# A nanobody against NIF3, swap by swap

A tryptophan stands out at this site. It sits in a loop of NIF3, the NGG1p interacting factor from a gammaproteobacterium, just after a run of histidines and a proline, and a glutamate follows it. The binder is a nanobody. Each step below tries one or more swaps on the parent, meaning the best design so far. Structures and outcomes alike are computed, with no laboratory measurement behind them, so whether any of these designs really binds is unknown.

Target sequence: MRLAPVYRVTVFVPPAHVDALLASIAAVDDLAMGGYSEAMWISPGVTEQFRPGIDAHPTLGTRGELSRADSVRIEFALPRDPARLERLLRDGIHAHHPWEVPAVFVDESMFPLPDAAP

Starting nanobody: EVQLVESGGGLVQPGGSLRLSCTTSTSSVIFDIMGWYRQAPGKQRELVASISEGGGAIYADSMKGRFTISRDNARNTVFLEMNNLTTEDTAVYYCNAINKRSRFNPDDYWGQGTQVTVSS

Computed backbone of the complex, before any changes:
């Protein structure tokens, strides 16, 4: 058993756009690891909270009032390759995410793999 | 006030082709993302294809190779060419257009839909 260094990526997306985001990520990188590809974790049932600012033009909620909306949490991992991460963030996530500044988090982590590498 | 109007739906035989178009009520705004979704009776709305302003197209797995999305940014129009249609493609097809905001509450517009029926 070996610990592979990875980036762990978490992104939140409105439910109506989950499938487009998943397809966009997969189109950029196969996320191949340990004999599997396109492994992603999809967690529905998230409630996102926000308060639109005074200059906002909201389609949801009212300026200055606390709003809540359904969201979906998507997670995946990739080897720690900054160039792959940059392409995934730019072309996989940002390009097909409905927000200009999507809620995305990147963590450095470790992923256990069997010793017999492909 | 942005309105999306789909056209090009109708009745077609299996193996046939259709070309859907979606026009917007304005040509002065280039949408960041445009796309096509569909909903068959008793099913959830599902992605067909989506295209970014830069022309990057993505497709649901079952549509790859049969459907082509394209857009005309000058006219804020998105197209869906559908080939080798089967009865499983029968659904209402919806146009979607997104204008992103610096805040997390984008302009997310949906059309009223156009019916596509594949029947012999």
């Amino acid at each position: 058993m070996r610990l592979a260094p990875v980036y762990r990526v978490t992104v939140f997306v409105p439910p109506a756009h989950v499938d487009a985001l998943l397809a966009s990520i997969a189109a950029v990188d196969d996320l191949a690891m340990g004999g599997y590809s396109e492994a992603m974790w999809i967690s529905p049932g998230v409630t996102e909270q926000f308060r639109p600012g005074i200059d906002a033009h909201p389609t949801l909620g009212t300026r200055g009032e606390l709003s809540r909306a359904d969201s979906v949490r998507i997670e995946f991992a990739l080897p720690r390759d900054p160039a792959r991460l940059e392409r995934l963030l730019r072309d996989g996530i940002h390009a097909h995410h409905p927000w200009e500044v999507p809620a995305v988090f990147v963590d450095e982590s470790m992923f256990p793999l069997p010793d017999a590498a492909p | 006030e942005v309105q999306l109007v789909e056209s090009g739906g109708g009745l077609v035989q299996p193996g046939g082709s259709l070309r859907l178009s979606c026009t917007t009520s304005t040509s002065s705004v280039i949408f960041d993302i445009m796309g096509w979704y569909r909903q068959a009776p008793g099913k959830q709305r599902e992605l067909v294809a989506s295209i970014s302003e830069g022309g990057g197209a993505i497709y649901a797995d079952s549509m790859k190779g049969r459907f082509t999305i394209s857009r005309d940014n000058a006219r804020n129009t998105v197209f869906l060419e559908m080939n080798n249609l089967t009865t499983e493609d029968t659904a209402v097809y919806y146009c979607n257009a997104i204008n992103k905001r610096s805040r997390f509450n984008p302009d997310d517009y949906w059309g009223q839909g156009t019916q596509v029926t594949v029947s012999s």

Numbering is sequential along each chain, not an antibody scheme. The tryptophan is W99, in the target stretch H94 to V101. Around it lie a helical patch (D19, A20, A23, S24) with H17 beside it, the strand residues E48 to F50, and the loop H57 to L60.

In the starting model, CDR3 makes much of the contact. K100 reaches the histidine stretch, F104 packs against W99, N105 and P106 sit by the H57 to L60 loop, and D108 meets H17. I33 in CDR1, G56 and I58 in CDR2, and L47 in the framework cover H96 and the helical patch.

## 1. D108H

D108, late in CDR3, hydrogen-bonds to the target's H17. The swap puts a histidine there.

Modeling suggests that, upon D108H, the binder loses affinity for the target. The parent stays as it was. H108 still hydrogen-bonds to H17 and also packs on it, so contact alone doesn't explain the drop. A likely reason is charge: aspartate is negative and suits a histidine, which can carry a positive charge, better than a second histidine does.

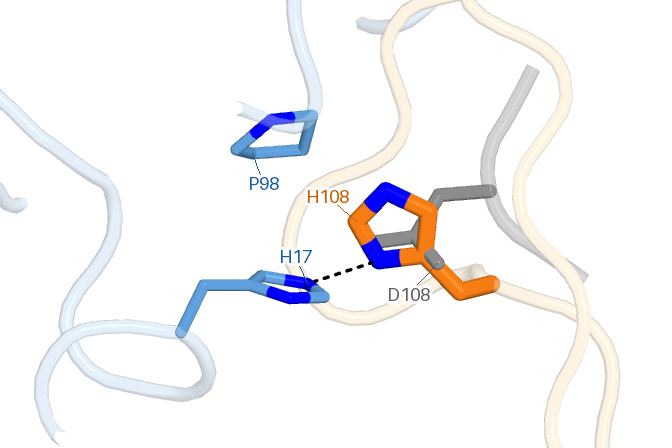
D108H beside the target's H17 and P98, with the old side chain in gray, the new one in orange and the target's residues in blue. Here and below, any dashes link polar atoms that lie close in one sampled model; a bond that most other predictions lack is treated as absent in the text.

## 2. I51V and F104W

I51, in CDR2, only grazes the target's H96. F104, in CDR3, packs against F50 and W99. The swaps bring in a smaller aliphatic residue and a larger aromatic one.

For I51V with F104W, predicted binding is steady, and neither swap is carried forward. V51 still grazes H96. W104 keeps its packing on W99 but no longer touches F50. Both swaps preserve the general character of the side chain, which may be why little changes.

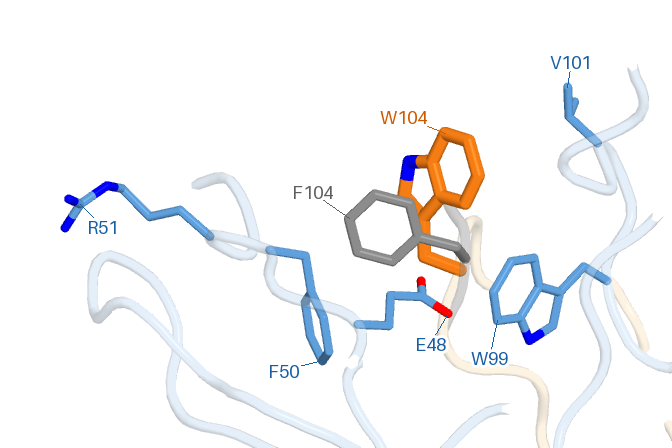
F104W near the target's E48, F50, R51, W99 and V101.

## 3. R103S

R103, in CDR3, has no lasting contact with the target. The swap trades its long, charged side chain for a short polar one.

The R103S variant is, by prediction, no different from the parent in binding, and the parent is kept. S103 makes no lasting contact either, so there was little here to lose.

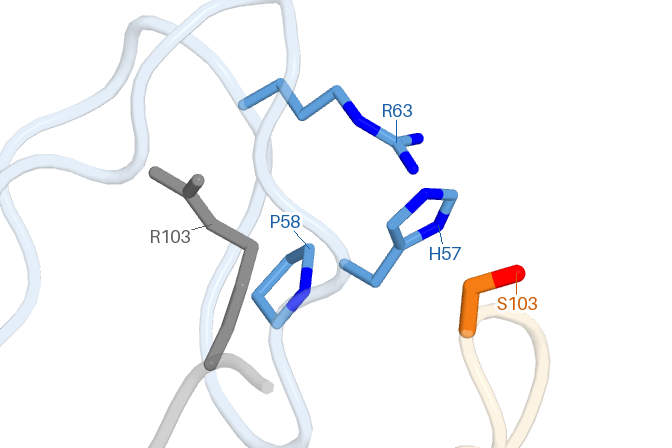
R103S near the target's H57, P58 and R63, with the old binder laid onto the new pose.

## 4. I58L, I98V and K100I

I58, in CDR2, packs on the target's A20, A23, S24 and H96. I98, in CDR3, packs on H17 and P98. K100 hydrogen-bonds through its side chain to the backbone of H94 and H97, and lies against P98, W99 and E100. All three become aliphatic residues.

Of the two, the predicted better binder is the parent, by a wide margin, and it stays in place. The model no longer places the variant reliably, so there are no new contacts to read. K100I removes a positive charge next to the target's E100, which may contribute, but the step can't separate the three swaps.

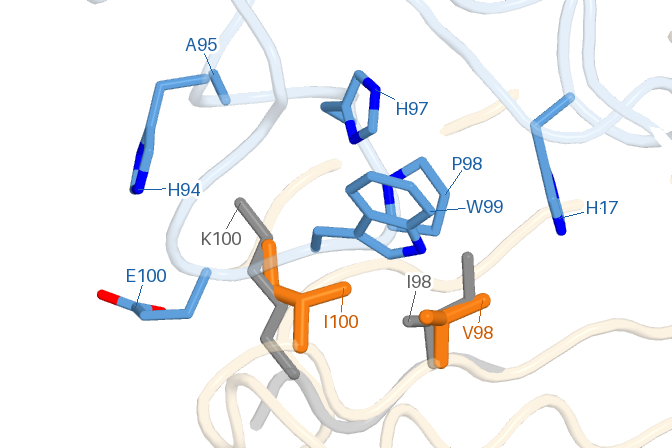
K100I and I98V near the target's H17, H94, A95, H97, P98, W99 and E100, with the variant laid onto the earlier design's pose.

## 5. K100Y, F104V and P106M

K100 and F104 have the contacts already described. P106, also in CDR3, makes a backbone hydrogen bond to the target's T59 and packs on P98 and W99. The swaps bring in a tyrosine, a valine and a methionine.

Modeling suggests that, upon K100Y, F104V and P106M together, the binder loses a great deal of affinity for the target. The parent is unchanged. Again there is no reliable pose to inspect. The trio gives up both the lysine's charge and the phenylalanine's aromatic ring, and either loss could matter.

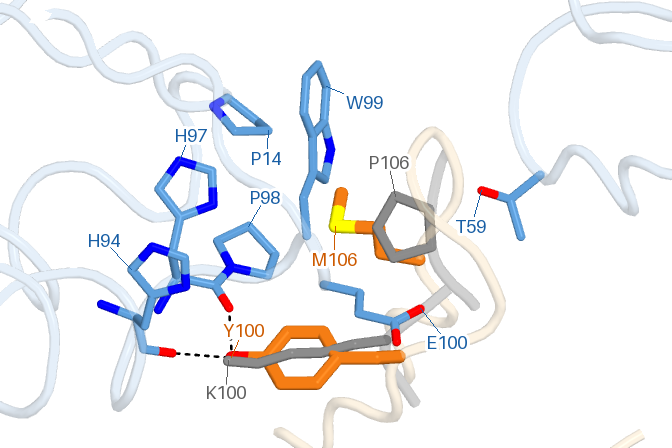
K100Y and P106M near the target's P14, T59, H94, H97, P98, W99 and E100.

## 6. K100R and F104Y

The same two CDR3 positions change again, this time to close relatives: K100 to another positively charged residue, F104 to another aromatic.

For K100R with F104Y, binding to the target is predicted to be steady, and the parent is kept. R100 hydrogen-bonds to the backbone of H94 and A95, still packs on P98, W99 and E100, and forms a salt bridge with E100. Y104 keeps W99 but loses F50. Charge and aromaticity both survive, which fits the even result.

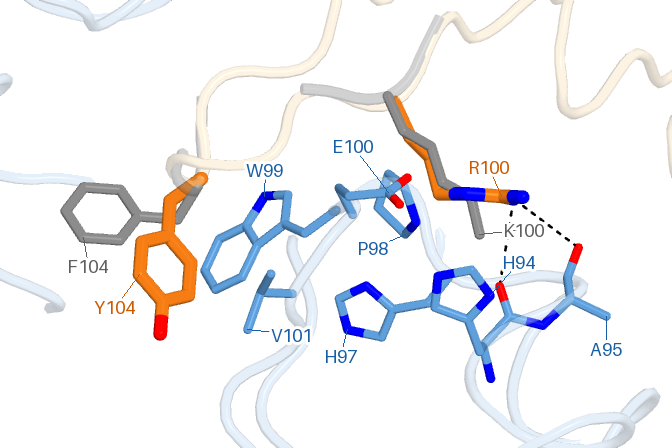
K100R and F104Y near the target's H94, A95, H97, P98, W99, E100 and V101.

## 7. S52N, I58Y and N105Y

S52, in CDR2, grazes the target's A95 and H96, while I58 packs on the helical patch and H96. N105, in CDR3, packs on P58 and hydrogen-bonds through its side chain to the backbone of L60. Each swap brings in a larger side chain.

The S52N, I58Y and N105Y variant is predicted to be a much weaker binder than the parent, which stays. No dependable pose comes out of the model. Added bulk at close contacts is a plausible cause, though not one that can be pinned on a single residue.

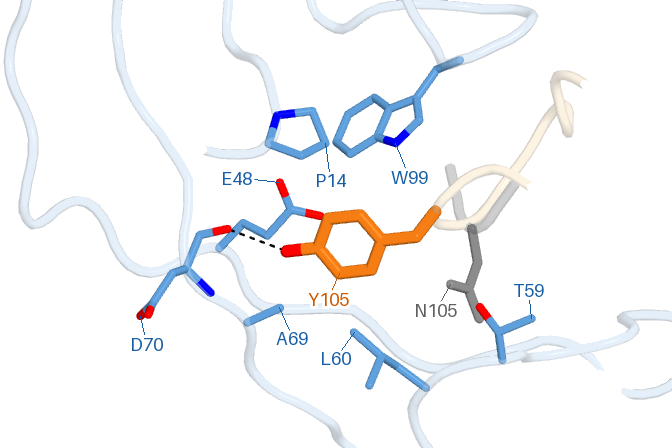
N105Y near the target's P14, E48, T59, L60, A69, D70 and W99.

## 8. E53K, I98V and N105S

E53, in CDR2, has no lasting contact. I98 packs on the target's H17 and P98, and N105 on P58, with its hydrogen bond to L60. The swaps reverse a charge, trim an aliphatic side chain and shorten a polar one.

Of the two, the better binder by prediction is neither, and the parent is kept. K53 touches nothing lasting. V98 keeps P98 but loses H17. S105 still packs on P58 and hydrogen-bonds to the backbone of H57 and T59 instead of L60, so a small polar residue can apparently serve here.

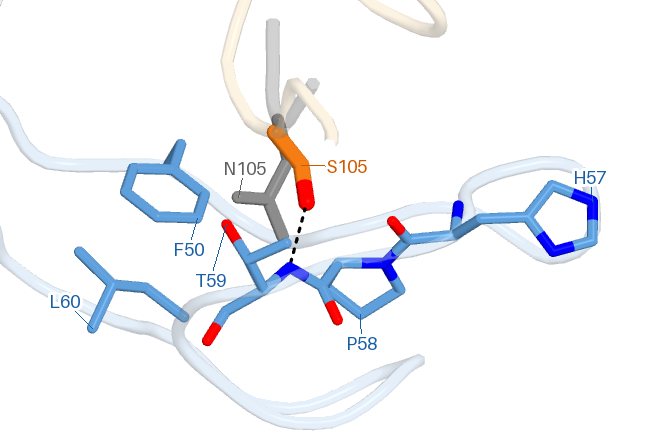
N105S near the target's F50, H57, P58, T59 and L60.

## 9. I33L, G56A and Y59V

I33, in CDR1, packs on the target's H96 and H97. G56, in CDR2, gives a backbone hydrogen bond to H96, and nearby Y59 grazes A23. All three swaps are to small or aliphatic residues.

Modeling suggests that, upon these swaps, the binder retains its affinity for the target. None is carried forward. L33 keeps H96 only, A56 keeps its backbone hydrogen bond, and V59 has no lasting contact. These are modest changes in size, consistent with a modest effect.

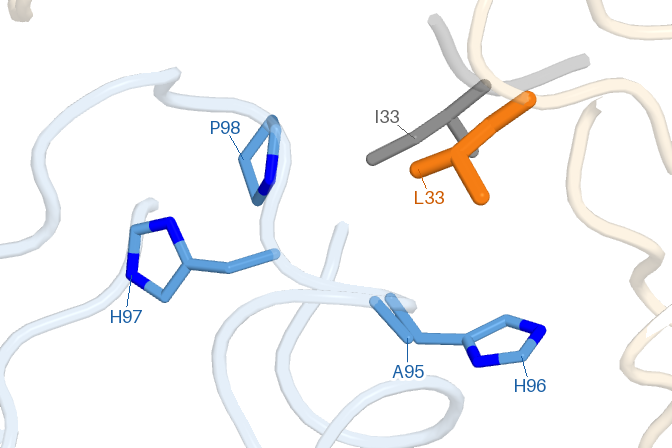
I33L near the target's A95, H96, H97 and P98.

## 10. I58V and R101K

I58 packs on the target's A20, A23, S24 and H96. R101, in CDR3, grazes H57 and E100. One swap shortens an aliphatic side chain, and the other exchanges one positive charge for another.

For I58V with R101K, predicted binding is higher, and both swaps enter the parent. V58 keeps A23, S24 and H96 but gives up A20, and K101 grazes only E100. P106 also loses its backbone hydrogen bond to T59. The contacts shrink if anything, so they don't explain the gain, and the two swaps share the credit.

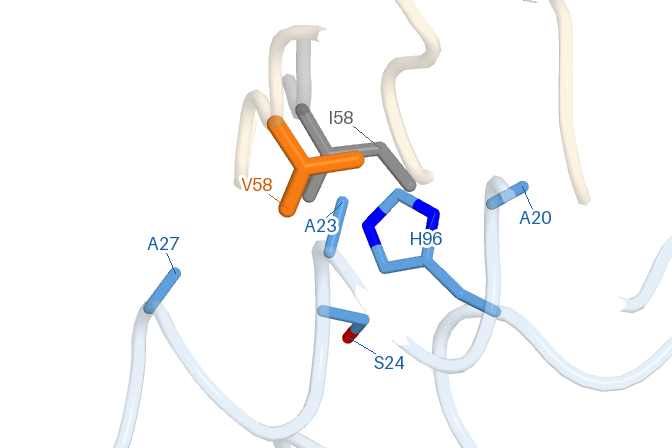
I58V near the target's A20, A23, S24, A27 and H96.

## 11. Y59R and D108S

Y59 grazes the target's A23, and D108 hydrogen-bonds to H17. The swaps bring in a long positive residue and a short neutral one.

The Y59R and D108S variant is, by prediction, a weaker binder than the parent, which stays as it was. R59 still grazes A23, while S108 has no lasting contact. Losing the negative charge beside H17 is the likelier cause, though the pair was tested only together.

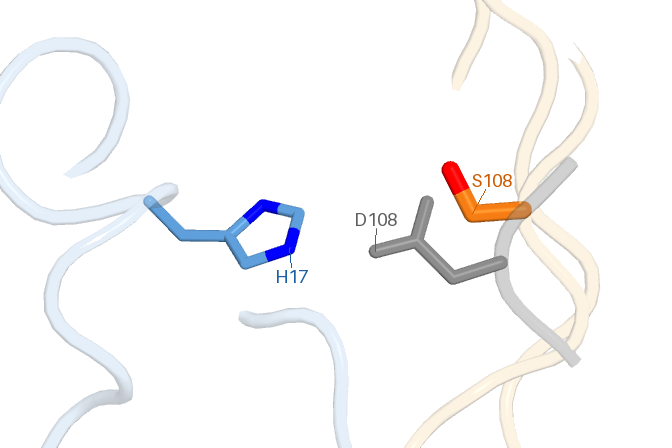
D108S beside the target's H17.

## 12. G56E and K100I

G56 gives its backbone hydrogen bond to the target's H96. K100 holds the backbone of H94 and H97 and lies along P98, W99 and E100. The swaps put a negative side chain in CDR2 and an aliphatic one in CDR3.

Of the two, the predicted better binder is clearly the parent, by a large difference. It is kept. The variant has no trustworthy pose. Losing the lysine's charge beside E100 may again play a part, but G56E could be as much to blame.

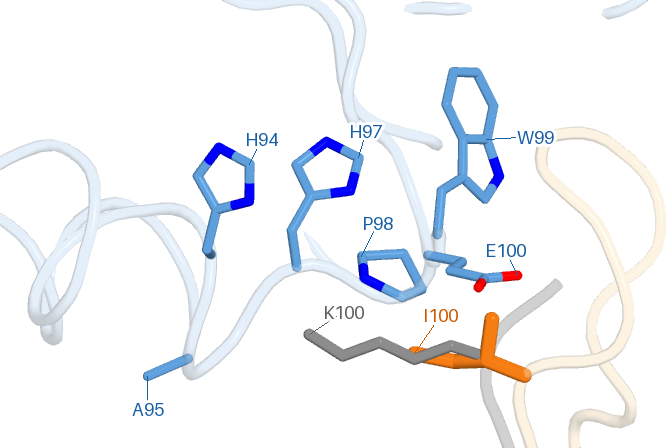
K100I near the target's H94, A95, H97, P98, W99 and E100.

## 13. S50R

S50, in CDR2, hydrogen-bonds to the target's H96 in the current parent. The swap replaces this small residue with a long, charged one.

Modeling suggests that, upon S50R, the binder loses affinity for the target, so the parent stands. R50 gains contacts of its own: hydrogen bonds to H17 and to the backbone of H96, and packing on A20. Elsewhere, though, I98 loses H17 and P98, and L47 loses D19. The arginine's size probably disturbs its neighbors.

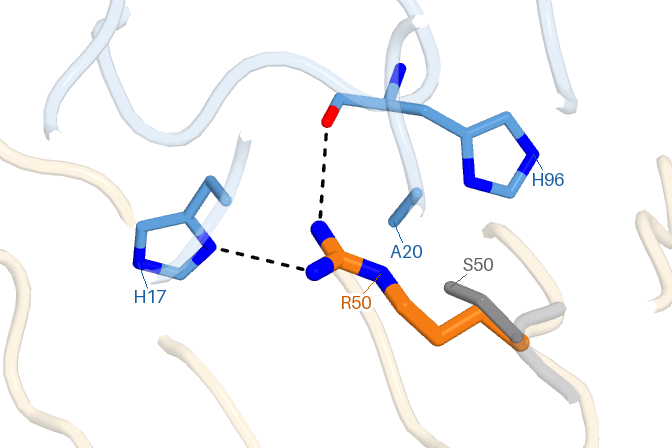
S50R near the target's H17, A20 and H96.

## 14. I51T, G54N and S102G

I51 grazes the target's H96, G54 in CDR2 has no lasting contact, and S102 in CDR3 grazes W99 and E100. The swaps make two CDR2 positions polar and strip a CDR3 position of its side chain.

For this trio, binding to the target is predicted to be higher, and all three swaps join the parent. G102 now forms backbone-to-backbone hydrogen bonds with E100 and V101, perhaps because glycine has no side chain in the way. N54 grazes A95, S52 hydrogen-bonds to the backbone of A95, and R103 packs on V101. T51 touches H96 as lightly as before. No single swap can claim the gain.

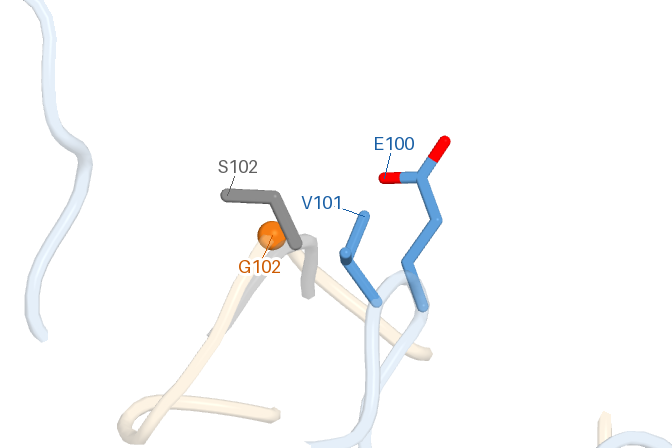
S102G near the target's E100 and V101.

## 15. R103G

R103 now packs on the target's W99 and V101. The swap removes its side chain, leaving two glycines in a row.

The R103G variant is, by prediction, no different from the parent in binding, and the parent is kept. G103 takes up a backbone-to-backbone hydrogen bond with E100, while G102 loses its bonds to E100 and V101. F104 gains V101 and loses E48. Gains and losses seem to balance.

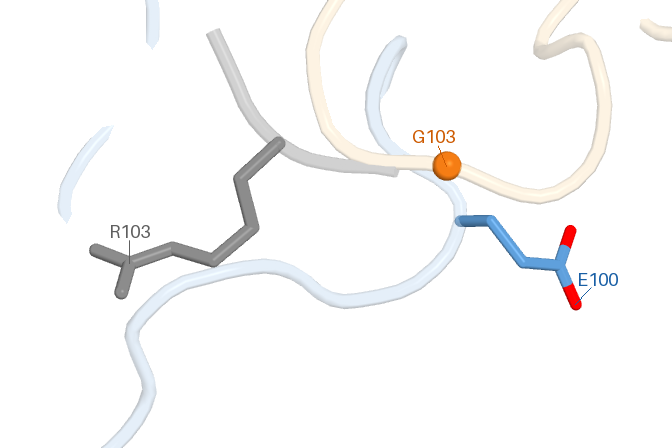
R103G near the target's E100, with the old binder laid onto the new pose.

## 16. N54F, K100R and N105E

N54 grazes the target's A95, and K100 keeps its usual contacts. N105 packs on P58 and T59, with hydrogen bonds to T59 from both its backbone and its side chain. The swaps bring in an aromatic, an arginine and a glutamate.

Of the two, the better binder is predicted to be neither, and no swap is carried forward. F54 packs on A95, and R100 reproduces the lysine's contacts. E105 packs on H57 and P58 and keeps only the backbone bond. S52 loses its packing on A95, and R103 its packing on V101. That K100R keeps the positive charge fits the steady result.

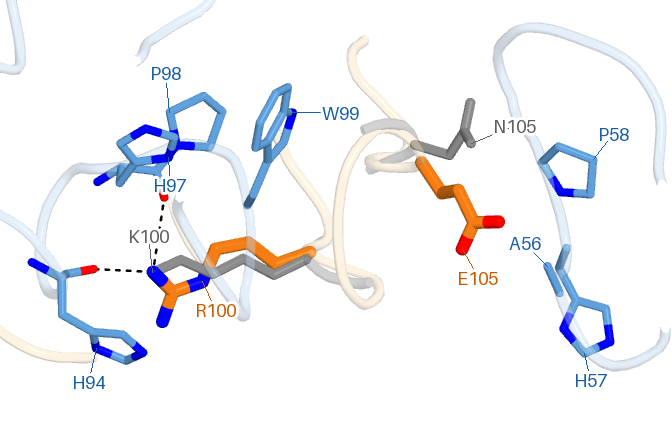
K100R and N105E near the target's A56, H57, P58, H94, H97, P98 and W99.

## 17. P106A

P106 makes a backbone hydrogen bond to the target's T59 and packs on P98 and W99. The swap leaves a much smaller side chain.

Modeling suggests that, upon P106A, the binder gains affinity for the target, and the swap enters the parent. A106 keeps the backbone bond but drops the packing on P98 and W99. N105 trades its backbone bond to T59 for one from its side chain to that of T59. The contacts don't clearly account for the gain.

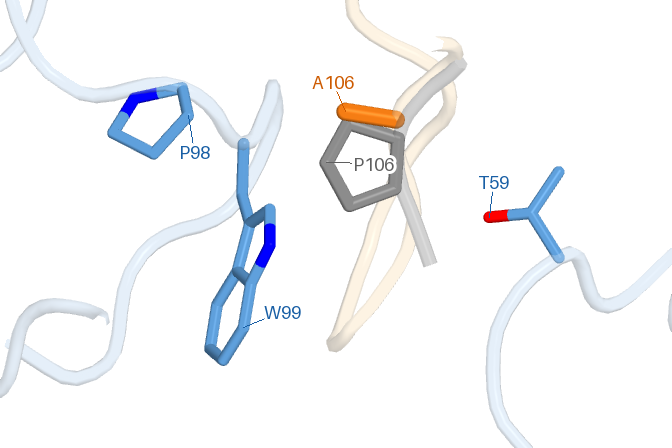
P106A near the target's T59, P98 and W99.

## 18. I98P and F104Y

I98 packs on the target's H17 and P98, and F104 on E48, F50 and W99. The swaps bring in a proline and a tyrosine.

For I98P with F104Y, predicted binding is lower, and the parent stays. Both new residues keep the old contacts, and I33, D107 and D108 even gain packing, while N105 loses its hydrogen bond to T59. The contacts offer no clear explanation. Proline's rigidity may be a factor.

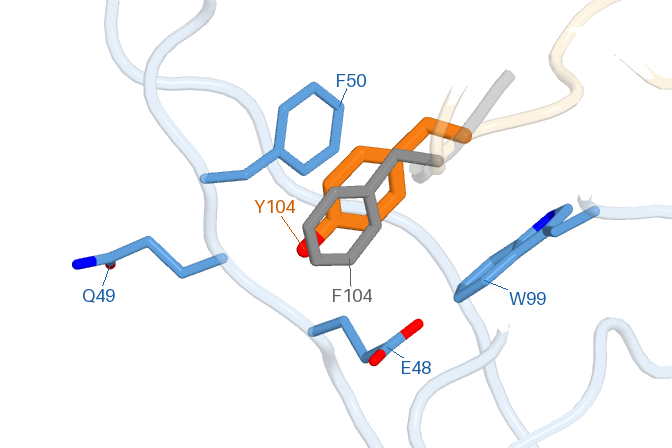
F104Y near the target's E48, Q49, F50 and W99.

## 19. S50V and F104L

S50 hydrogen-bonds to the target's H96, and F104 packs on E48, F50 and W99. Both swaps are to aliphatic residues.

The S50V and F104L variant is predicted to be a weaker binder than the parent, which is kept. V50 packs on A20 and H96 but can't hydrogen-bond through its side chain. L104 keeps F50 and W99 without an aromatic ring. Either loss could matter.

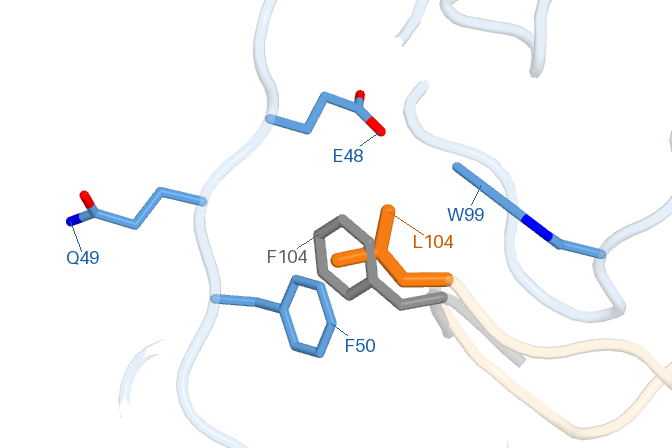
F104L near the target's E48, Q49, F50 and W99.

## The final design

The overall best is the parent left by step 17, carrying I51T, G54N, I58V, R101K, S102G and P106A. It is predicted to bind far better than the start.

Final nanobody: EVQLVESGGGLVQPGGSLRLSCTTSTSSVIFDIMGWYRQAPGKQRELVASTSENGGAVYADSMKGRFTISRDNARNTVFLEMNNLTTEDTAVYYCNAINKKGRFNADDYWGQGTQVTVSS

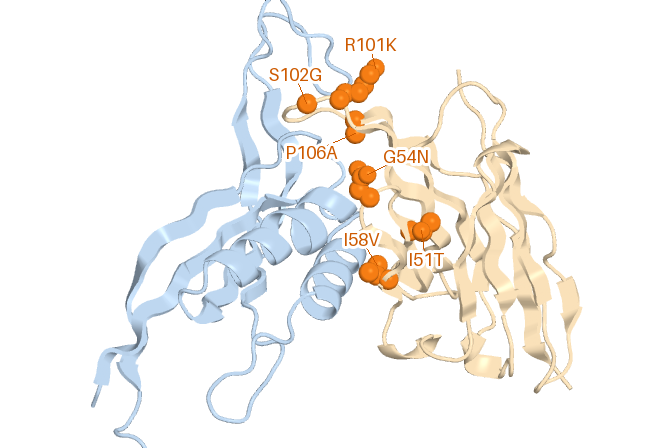
The whole final complex, with the target in pale blue, the binder in pale orange and the side chains that differ from the start as orange spheres.

## What this target wants from a binder

The predictions favor a long, positive side chain at 100, reaching the histidine stretch beside W99 and E100. Arginine holds level with lysine, while every set containing isoleucine or tyrosine there falls far behind, though never tested alone. At 104 they favor an aromatic facing W99: tryptophan and tyrosine each appear in a steady pair, while sets with leucine or valine lose ground. Tyrosine also appears in a weaker pair, alongside I98P.

At 108, next to H17, a negative charge looks best. Histidine alone is worse, and so is serine in a pair. At 50, a small polar serine beside H96 is preferred to arginine, and probably to valine. At 58, against the helical patch, a compact valine does well, while sets with leucine or tyrosine do badly. At 105, serine and glutamate both appear in steady sets, so a polar residue seems enough; tyrosine appears only in a failed one.

Alanine is favored over proline at 106, and glycine at 102 may help by letting the backbone meet E100 and V101. Position 103 tolerates change: serine and glycine, each tried alone, leave predicted binding steady. What to avoid, then, is losing the charge at 100 or 108, and putting bulk where the binder lies close to the target.